Student: How does a nanobody grip a site where greasy helix and strand side chains lie beside acidic loops and exposed backbone? The target is the UPF0235 protein Acel_0486 from Acidothermus cellulolyticus.

Target sequence: MRLVIHVRPGSSRATVGGSHNGALIVAVREPAEHGRATDAALAAVAQAFGVPKSQVRLVSGATSRRKIIDVIDGDPVRLAELLAR

Starting nanobody: QVQLQESGGGLVQTGGSLRLSCKASGRTFSKYSMAWSRQAPGKQREFVASISSKTGSTYYSGSVKGRFTVSRDNAKETVYLQMNDLKPEDSAVYYCAAVRVELVGEVDKPSLYWGRGTQVTVSS

Modelled complex:
Amino acid sequence: MRLVIHVRPGSSRATVGGSHNGALIVAVREPAEHGRATDAALAAVAQAFGVPKSQVRLVSGATSRRKIIDVIDGDPVRLAELLAR
Amino acid sequence: QVQLQESGGGLVQTGGSLRLSCKASGRTFSKYSMAWSRQAPGKQREFVASISSKTGSTYYSGSVKGRFTVSRDNAKETVYLQMNDLKPEDSAVYYCAAVRVELVGEVDKPSLYWGRGTQVTVSS
């Protein structure tokens, strides 16, 4: 399952939920440096979907806050629920 | 498209039980993840429970976990919600939803089909 995420690095809390221009909002504590925010965002998405970290992969947007990711065996209900927050 | 019809709602005393059913009509029921949501007067619709089309994995909101059980029967094209130990705060219109993803451009977007709802009222 491919989806768009909007990463908010350096946040006071790590959260997954809500939408911004059709993208799933992913807030992480890590700064936007050396791929740290990206790695944290992929891990946070894996936890939110209840899938192993290895099943969440960056497809594009390595240097962008708007990223396309793949969530292997991601549940559409989980996506809809997270987007609606 | 899929059409959904909920049934099994009604009036029940605190501590009682109800079993909701949602009959689907349309193509490819087995490809839809199924969910239950509820809406009480003056409140936003909230997620209750879901069951995955692929894995059969279930998810529950914290407020119902341990009291409610979601299940599905693909041969009957039906999803169920067994509600035990009911409380007045469980009173709401319960909606069935069918959810899948559709490719739009390069990404998958959720596509939702909602039922008309069934009223559950829990008296003290």

Tutor: It has to cover the nonpolar surface while giving buried polar groups partners. Every structure and effect we discuss comes from computational prediction, and none is measured. Numbering runs sequentially along each chain, without an antibody scheme. Edits are always in the binder, and each mutant is compared with the baseline, the best design so far.

Student: What does V99I do? In CDR3, V99 rests against the target's P76 and V77.

Tutor: It is predicted to impair binding severely, and no reliable pose emerges. The space beside this helix may be too tight for even one more carbon.

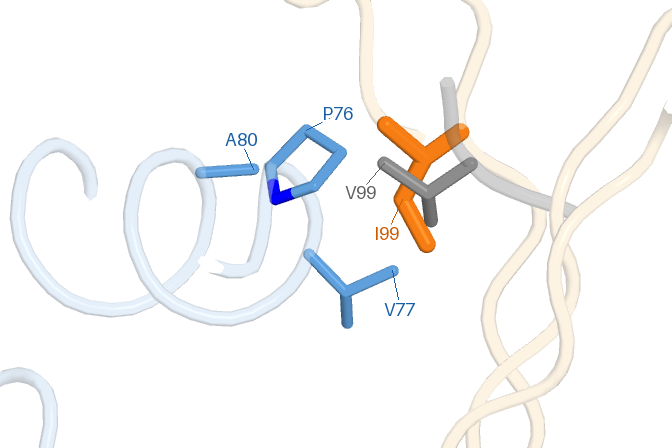
V99I near target P76, V77 and A80, with the old side chain gray, the new one orange and target residues blue. Only one of the repeated predictions is pictured each time, with dashes for its possible hydrogen bonds; the text counts only contacts that most of the models share.

Student: And L112E, where the CDR3 leucine lies against target A80?

Tutor: The modelled interaction gets stronger, so this becomes the baseline. Glutamate only grazes A80. Perhaps this edge position suits a water-loving group, though the contacts don't explain the gain.

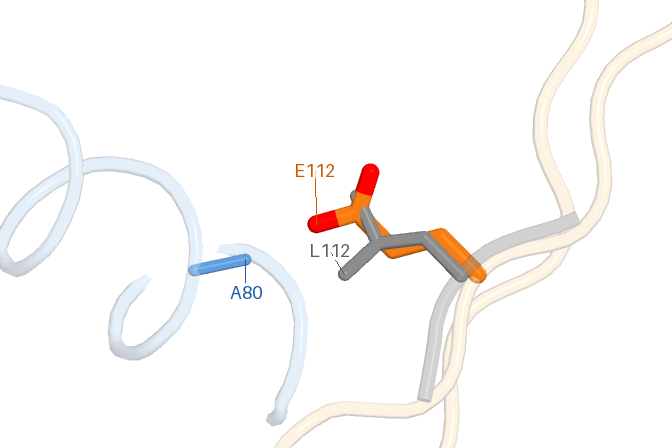
L112E beside target A80.

Student: In CDR2, K54 just brushes target D73. What about K54R?

Tutor: Predicted binding is essentially unchanged, and lysine stays. Arginine forms a salt bridge with D73, but binder F47 loses contact with target V77. An exposed charge pair may be worth little.

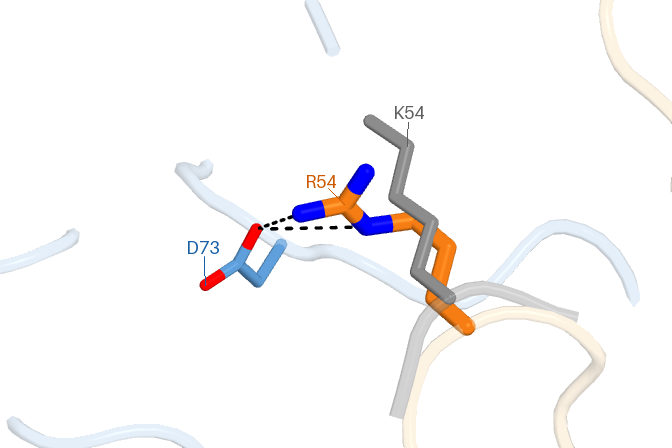
K54R beside target D73.

Student: Suppose V99F comes with V107W. V99 meets the target's P76 and V77, while V107, also in CDR3, covers its R2, L3, V4 and I68.

Tutor: The modelled interaction gets far weaker, with no dependable pose. Crowding at 99 would fit the isoleucine result, but the tryptophan could also be responsible.

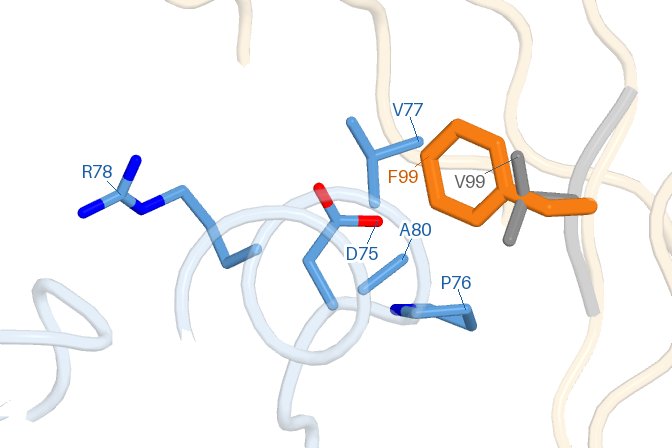
V99F, laid onto the earlier pose, near target residues D75 to R78 and A80.

Student: What of S33D with S52R? S33 in CDR1 hydrogen-bonds to target D75, which S52 in CDR2 scarcely reaches.

Tutor: Together they are predicted to impair binding greatly, leaving the pose uncertain. Aspartate might repel D75, or arginine might be too long.

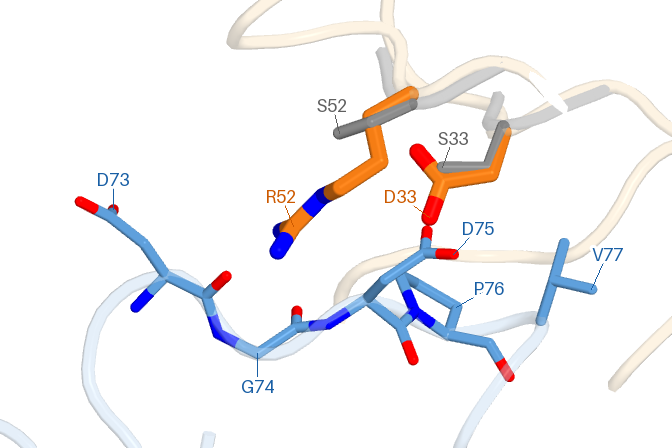
S33D and S52R, laid onto the earlier pose, near target residues D73 to V77.

Student: How about E106G with V107I? E106 skims target R2, and V107 lies on that same strand and I68.

Tutor: This pair is predicted to improve binding and is carried forward. G106 still skims R2, I107 contacts L3, V4 and I68, and binder S52 gains a hydrogen bond to target D75. Glycine may let CDR3 settle, or isoleucine may fill the nonpolar patch better; the two aren't separated.

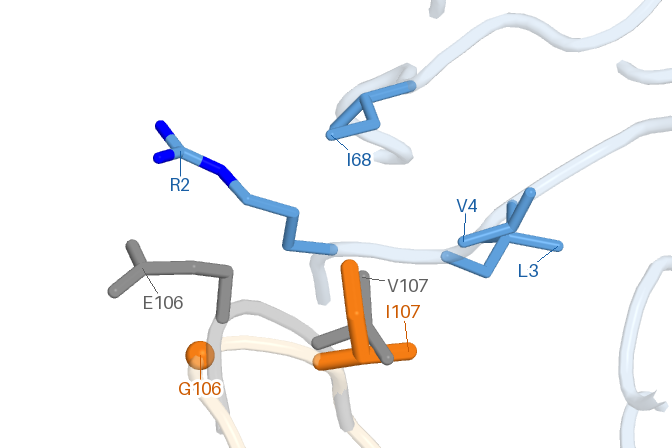
E106G and V107I near target R2, L3, V4 and I68.

Student: Take V99Y with D108L. V99 sits at the target helix, and D108 in CDR3 touches target M1 and hydrogen-bonds to the R2 backbone.

Tutor: Predicted binding falls sharply, and the binder has no trustworthy placement. Tyrosine may crowd the helix, and leucine's side chain cannot hydrogen-bond.

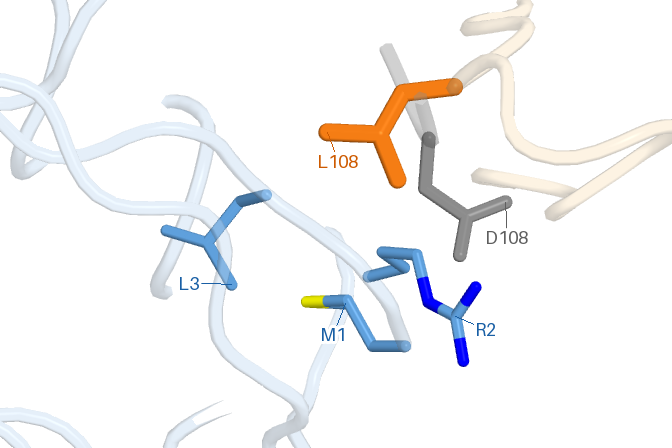
D108L, laid onto the earlier pose, near target M1, R2 and L3.

Student: What happens with S52H and R100F? S52 now bonds to target D75, and R100 in CDR3 hardly meets target P76.

Tutor: The modelled interaction gets much weaker. Yet H52 touches D75 and hydrogen-bonds to the target's D73 and G74 backbone, while F100 stays marginal. The contacts don't account for this loss.

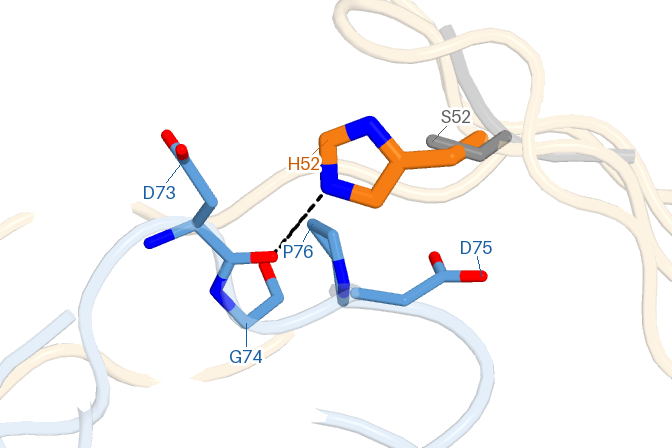
S52H near target D73, G74, D75 and P76.

Student: And S33D with Y59L? S33 is a partner of target D75, and Y59 in CDR2 leans on target R78.

Tutor: A large predicted loss of binding follows, without a credible pose. Both mutants carrying S33D fare badly, consistent with repulsion from D75, but losing the aromatic ring could matter too.

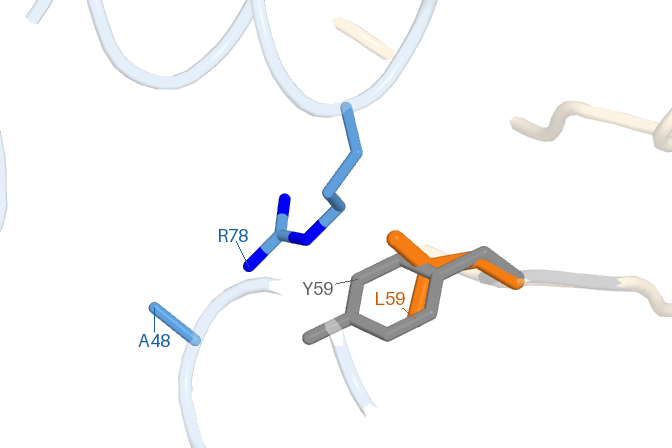
Y59L, laid onto the earlier pose, near target A48 and R78.

Student: What does D108N alone do to the residue holding the target's M1 and R2?

Tutor: The modelled interaction stays about as strong, so the baseline stands. The pose shifts, however: N108 hydrogen-bonds to the target's V4 and G22 backbone and touches V4 and L83. Binder S50 replaces S33 and S52 as the hydrogen-bond partner of target D75. The gains and losses seem to cancel.

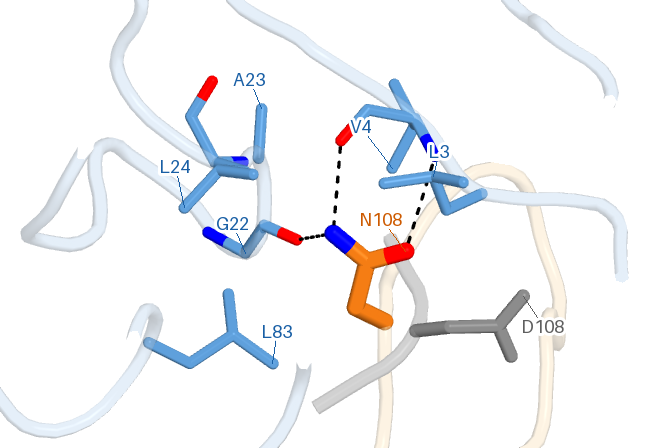
D108N, with the old binder laid onto the new pose, near target V4, G22 and L83.

Student: Consider K54R with P110F. In this baseline K54 forms a salt bridge with target D73, and P110 in CDR3 nestles against target L79, A80 and L83.

Tutor: They are predicted to impair binding heavily, and no pose is convincing. K54R was neutral earlier, so suspicion falls on phenylalanine, which adds bulk and removes proline's rigidity.

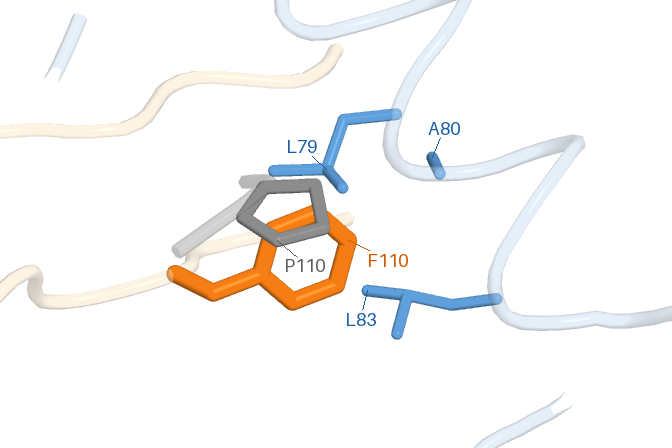
P110F near target L79, A80 and L83.

Student: What about A35L with V99A? A35 in CDR1 touches target V77, as does V99, which also meets P76.

Tutor: The modelled interaction gets far weaker. The binder adopts a different pose, with L35 on target A84 and A99 on A80. Trading bulk between these positions apparently fails to preserve the fit around V77.

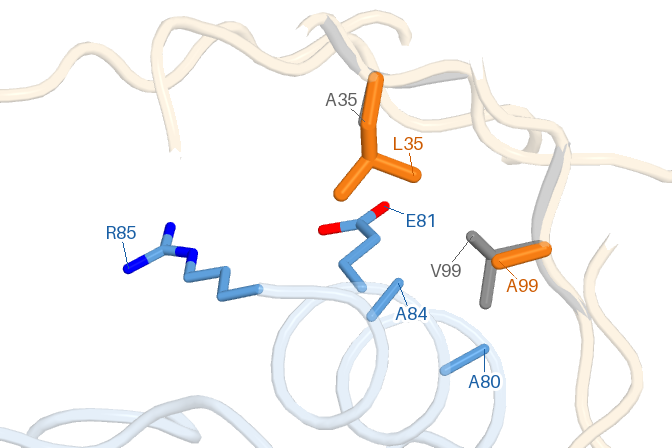
A35L and V99A, with the old binder laid onto the new pose, near target A80, E81, A84 and R85.

Student: R100 has only a glancing contact with target P76. How does R100L fare?

Tutor: It is predicted to impair binding. Leucine remains peripheral, while binder S52 and K54 lose their bonds to target D75 and D73. Arginine may help indirectly, perhaps through its charge near this acidic loop.

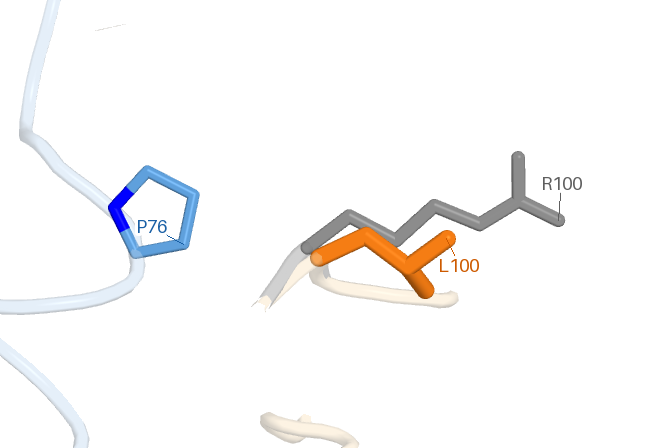
R100L beside target P76.

Student: And V101I with D108I? V101 in CDR3 touches target P76, and D108 holds the target's M1 and R2.

Tutor: The modelled interaction gets weaker, and the pose shifts. I101 reaches target P76, L79 and A80, while I108 lies against L3, V4, G22, A23 and L83. The broader nonpolar contact may not repay the lost side-chain hydrogen bonding.

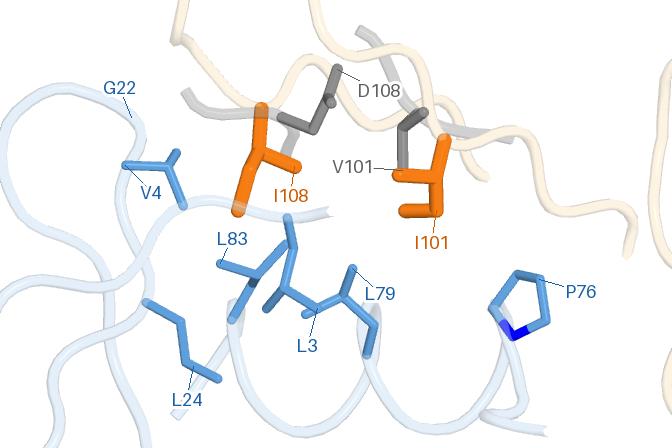
V101I and D108I, with the old binder laid onto the new pose, near target V4, G22, P76, L79 and L83.

Student: What if S52N accompanies D108N? S52 bonds to target D75, and D108 to the target's R2 backbone.

Tutor: The combination is predicted to improve binding and becomes the baseline. The pose shifts, with N108 again bonding to the target's V4 and G22 backbone. Binder S50 bonds to target D75 and Y59 to the D73 backbone, while N52 only brushes G74 and P76. D108N alone was neutral, so N52 seems to help in this setting, though its contacts don't show how.

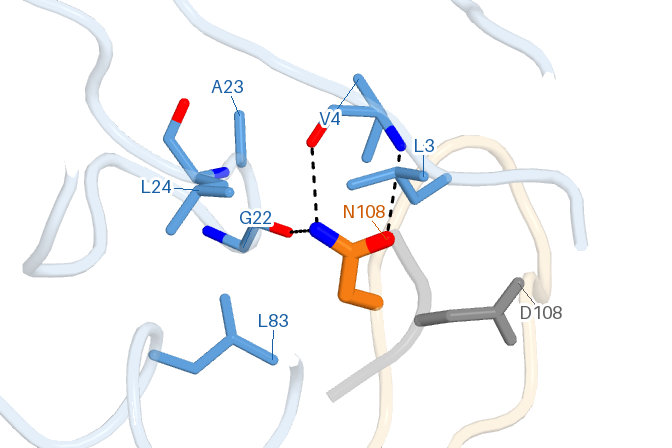
D108N, with the old binder laid onto the new pose, near target V4, G22, A23 and L83.

Student: What does N108I do, given that N108 bonds to the target's V4 and G22 backbone and touches L83?

Tutor: Predicted binding drops steeply. Isoleucine keeps the main-chain bond to G22 and contacts L3, V4, G22, A23 and L83, but the amide's hydrogen bonds vanish. It probably covers polar backbone without satisfying it.

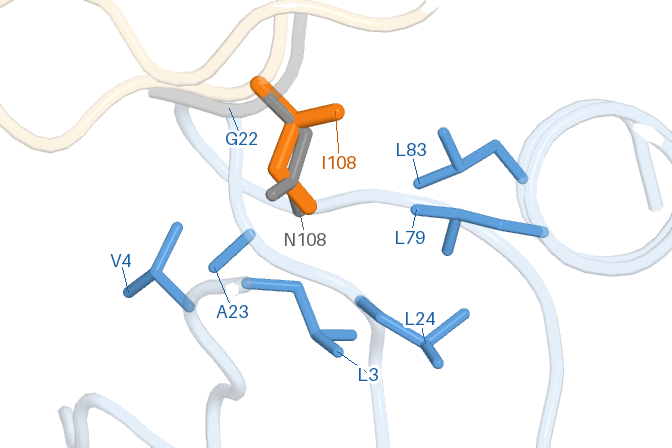
N108I near target L3, V4, G22, A23 and L83.

Student: How about A35Y with I107L? A35 meets target V77, and I107 now rests on target G22.

Tutor: The modelled interaction gets much weaker. Both contacts persist, but binder P110 loses target L83. Tyrosine's bulk or leucine's different branching may disturb the seating.

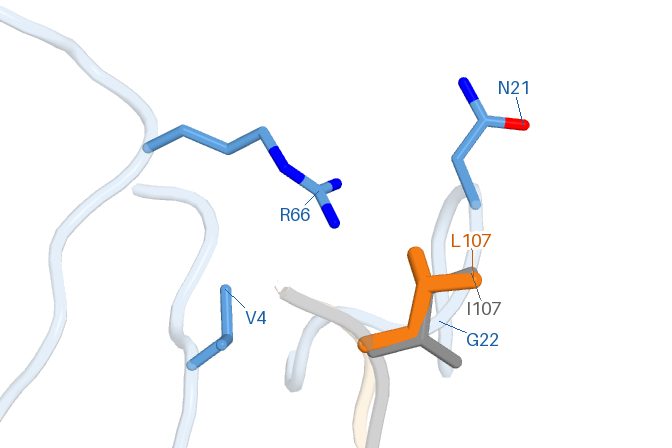
I107L near target V4, N21, G22 and R66.

Student: And I107T with N108I, replacing the residues on target G22 and the V4 backbone?

Tutor: These are predicted to impair binding severely. T107 still touches G22, and I108 again lacks side-chain hydrogen bonds. N108I alone causes a large loss, so threonine's effect is unclear.

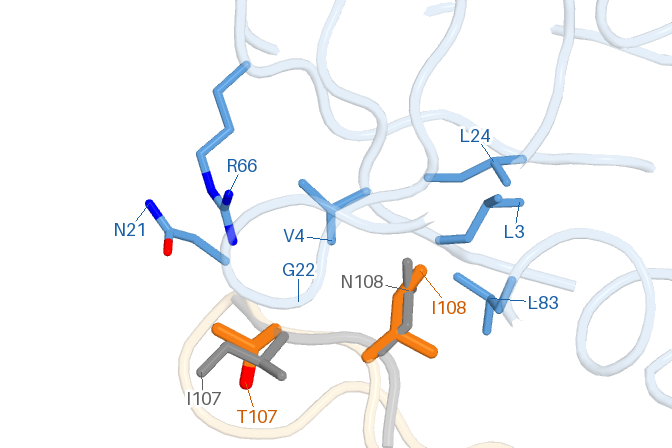
I107T and N108I near target V4, N21, G22, R66 and L83.

Student: Which design comes out best overall?

Tutor: The one with S52N, E106G, V107I, D108N and L112E. It has a confidently modelled interface and is predicted to bind far better than the start.

Final sequence: QVQLQESGGGLVQTGGSLRLSCKASGRTFSKYSMAWSRQAPGKQREFVASINSKTGSTYYSGSVKGRFTVSRDNAKETVYLQMNDLKPEDSAVYYCAAVRVELVGGINKPSEYWGRGTQVTVSS

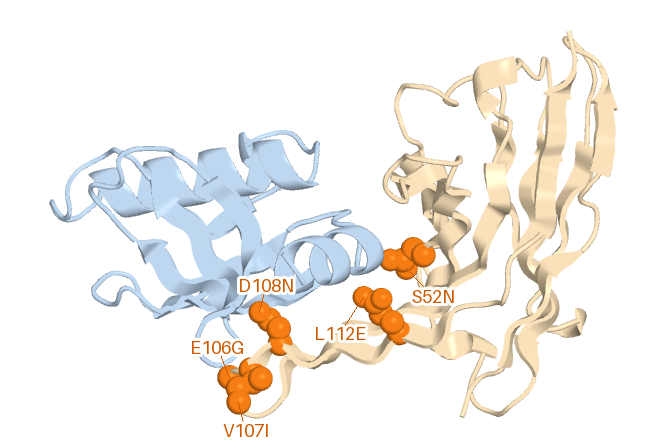
The final complex, with the target pale blue, the binder pale orange and side chains differing from the start as orange spheres.

Student: So what does this target want from a binder?

Tutor: The predictions favor a close nonpolar fit along its helix. Binder A35, F47, S50 and V99 surround target V77, V101 covers L79 and A80, and P110 meets L83. At the acidic loop, they favor neutral hydrogen-bonding groups, with binder S50 reaching D75 and Y59 the D73 backbone.

Across the target's strands, binder L103 covers R2 and V4, the G106 backbone bonds to R66, and I107 rests on G22. Position 108 does best with an amide that satisfies the V4 and G22 backbone, paired with asparagine at 52. At the margins, arginine at 100 and glutamate at 112 are each preferred to leucine.

The clearest things to avoid are enlarging V99 and making 108 hydrophobic in the final pose. Bulk at 35 or 110 and an acid at 33 also look unfavorable, though that evidence comes only from paired edits.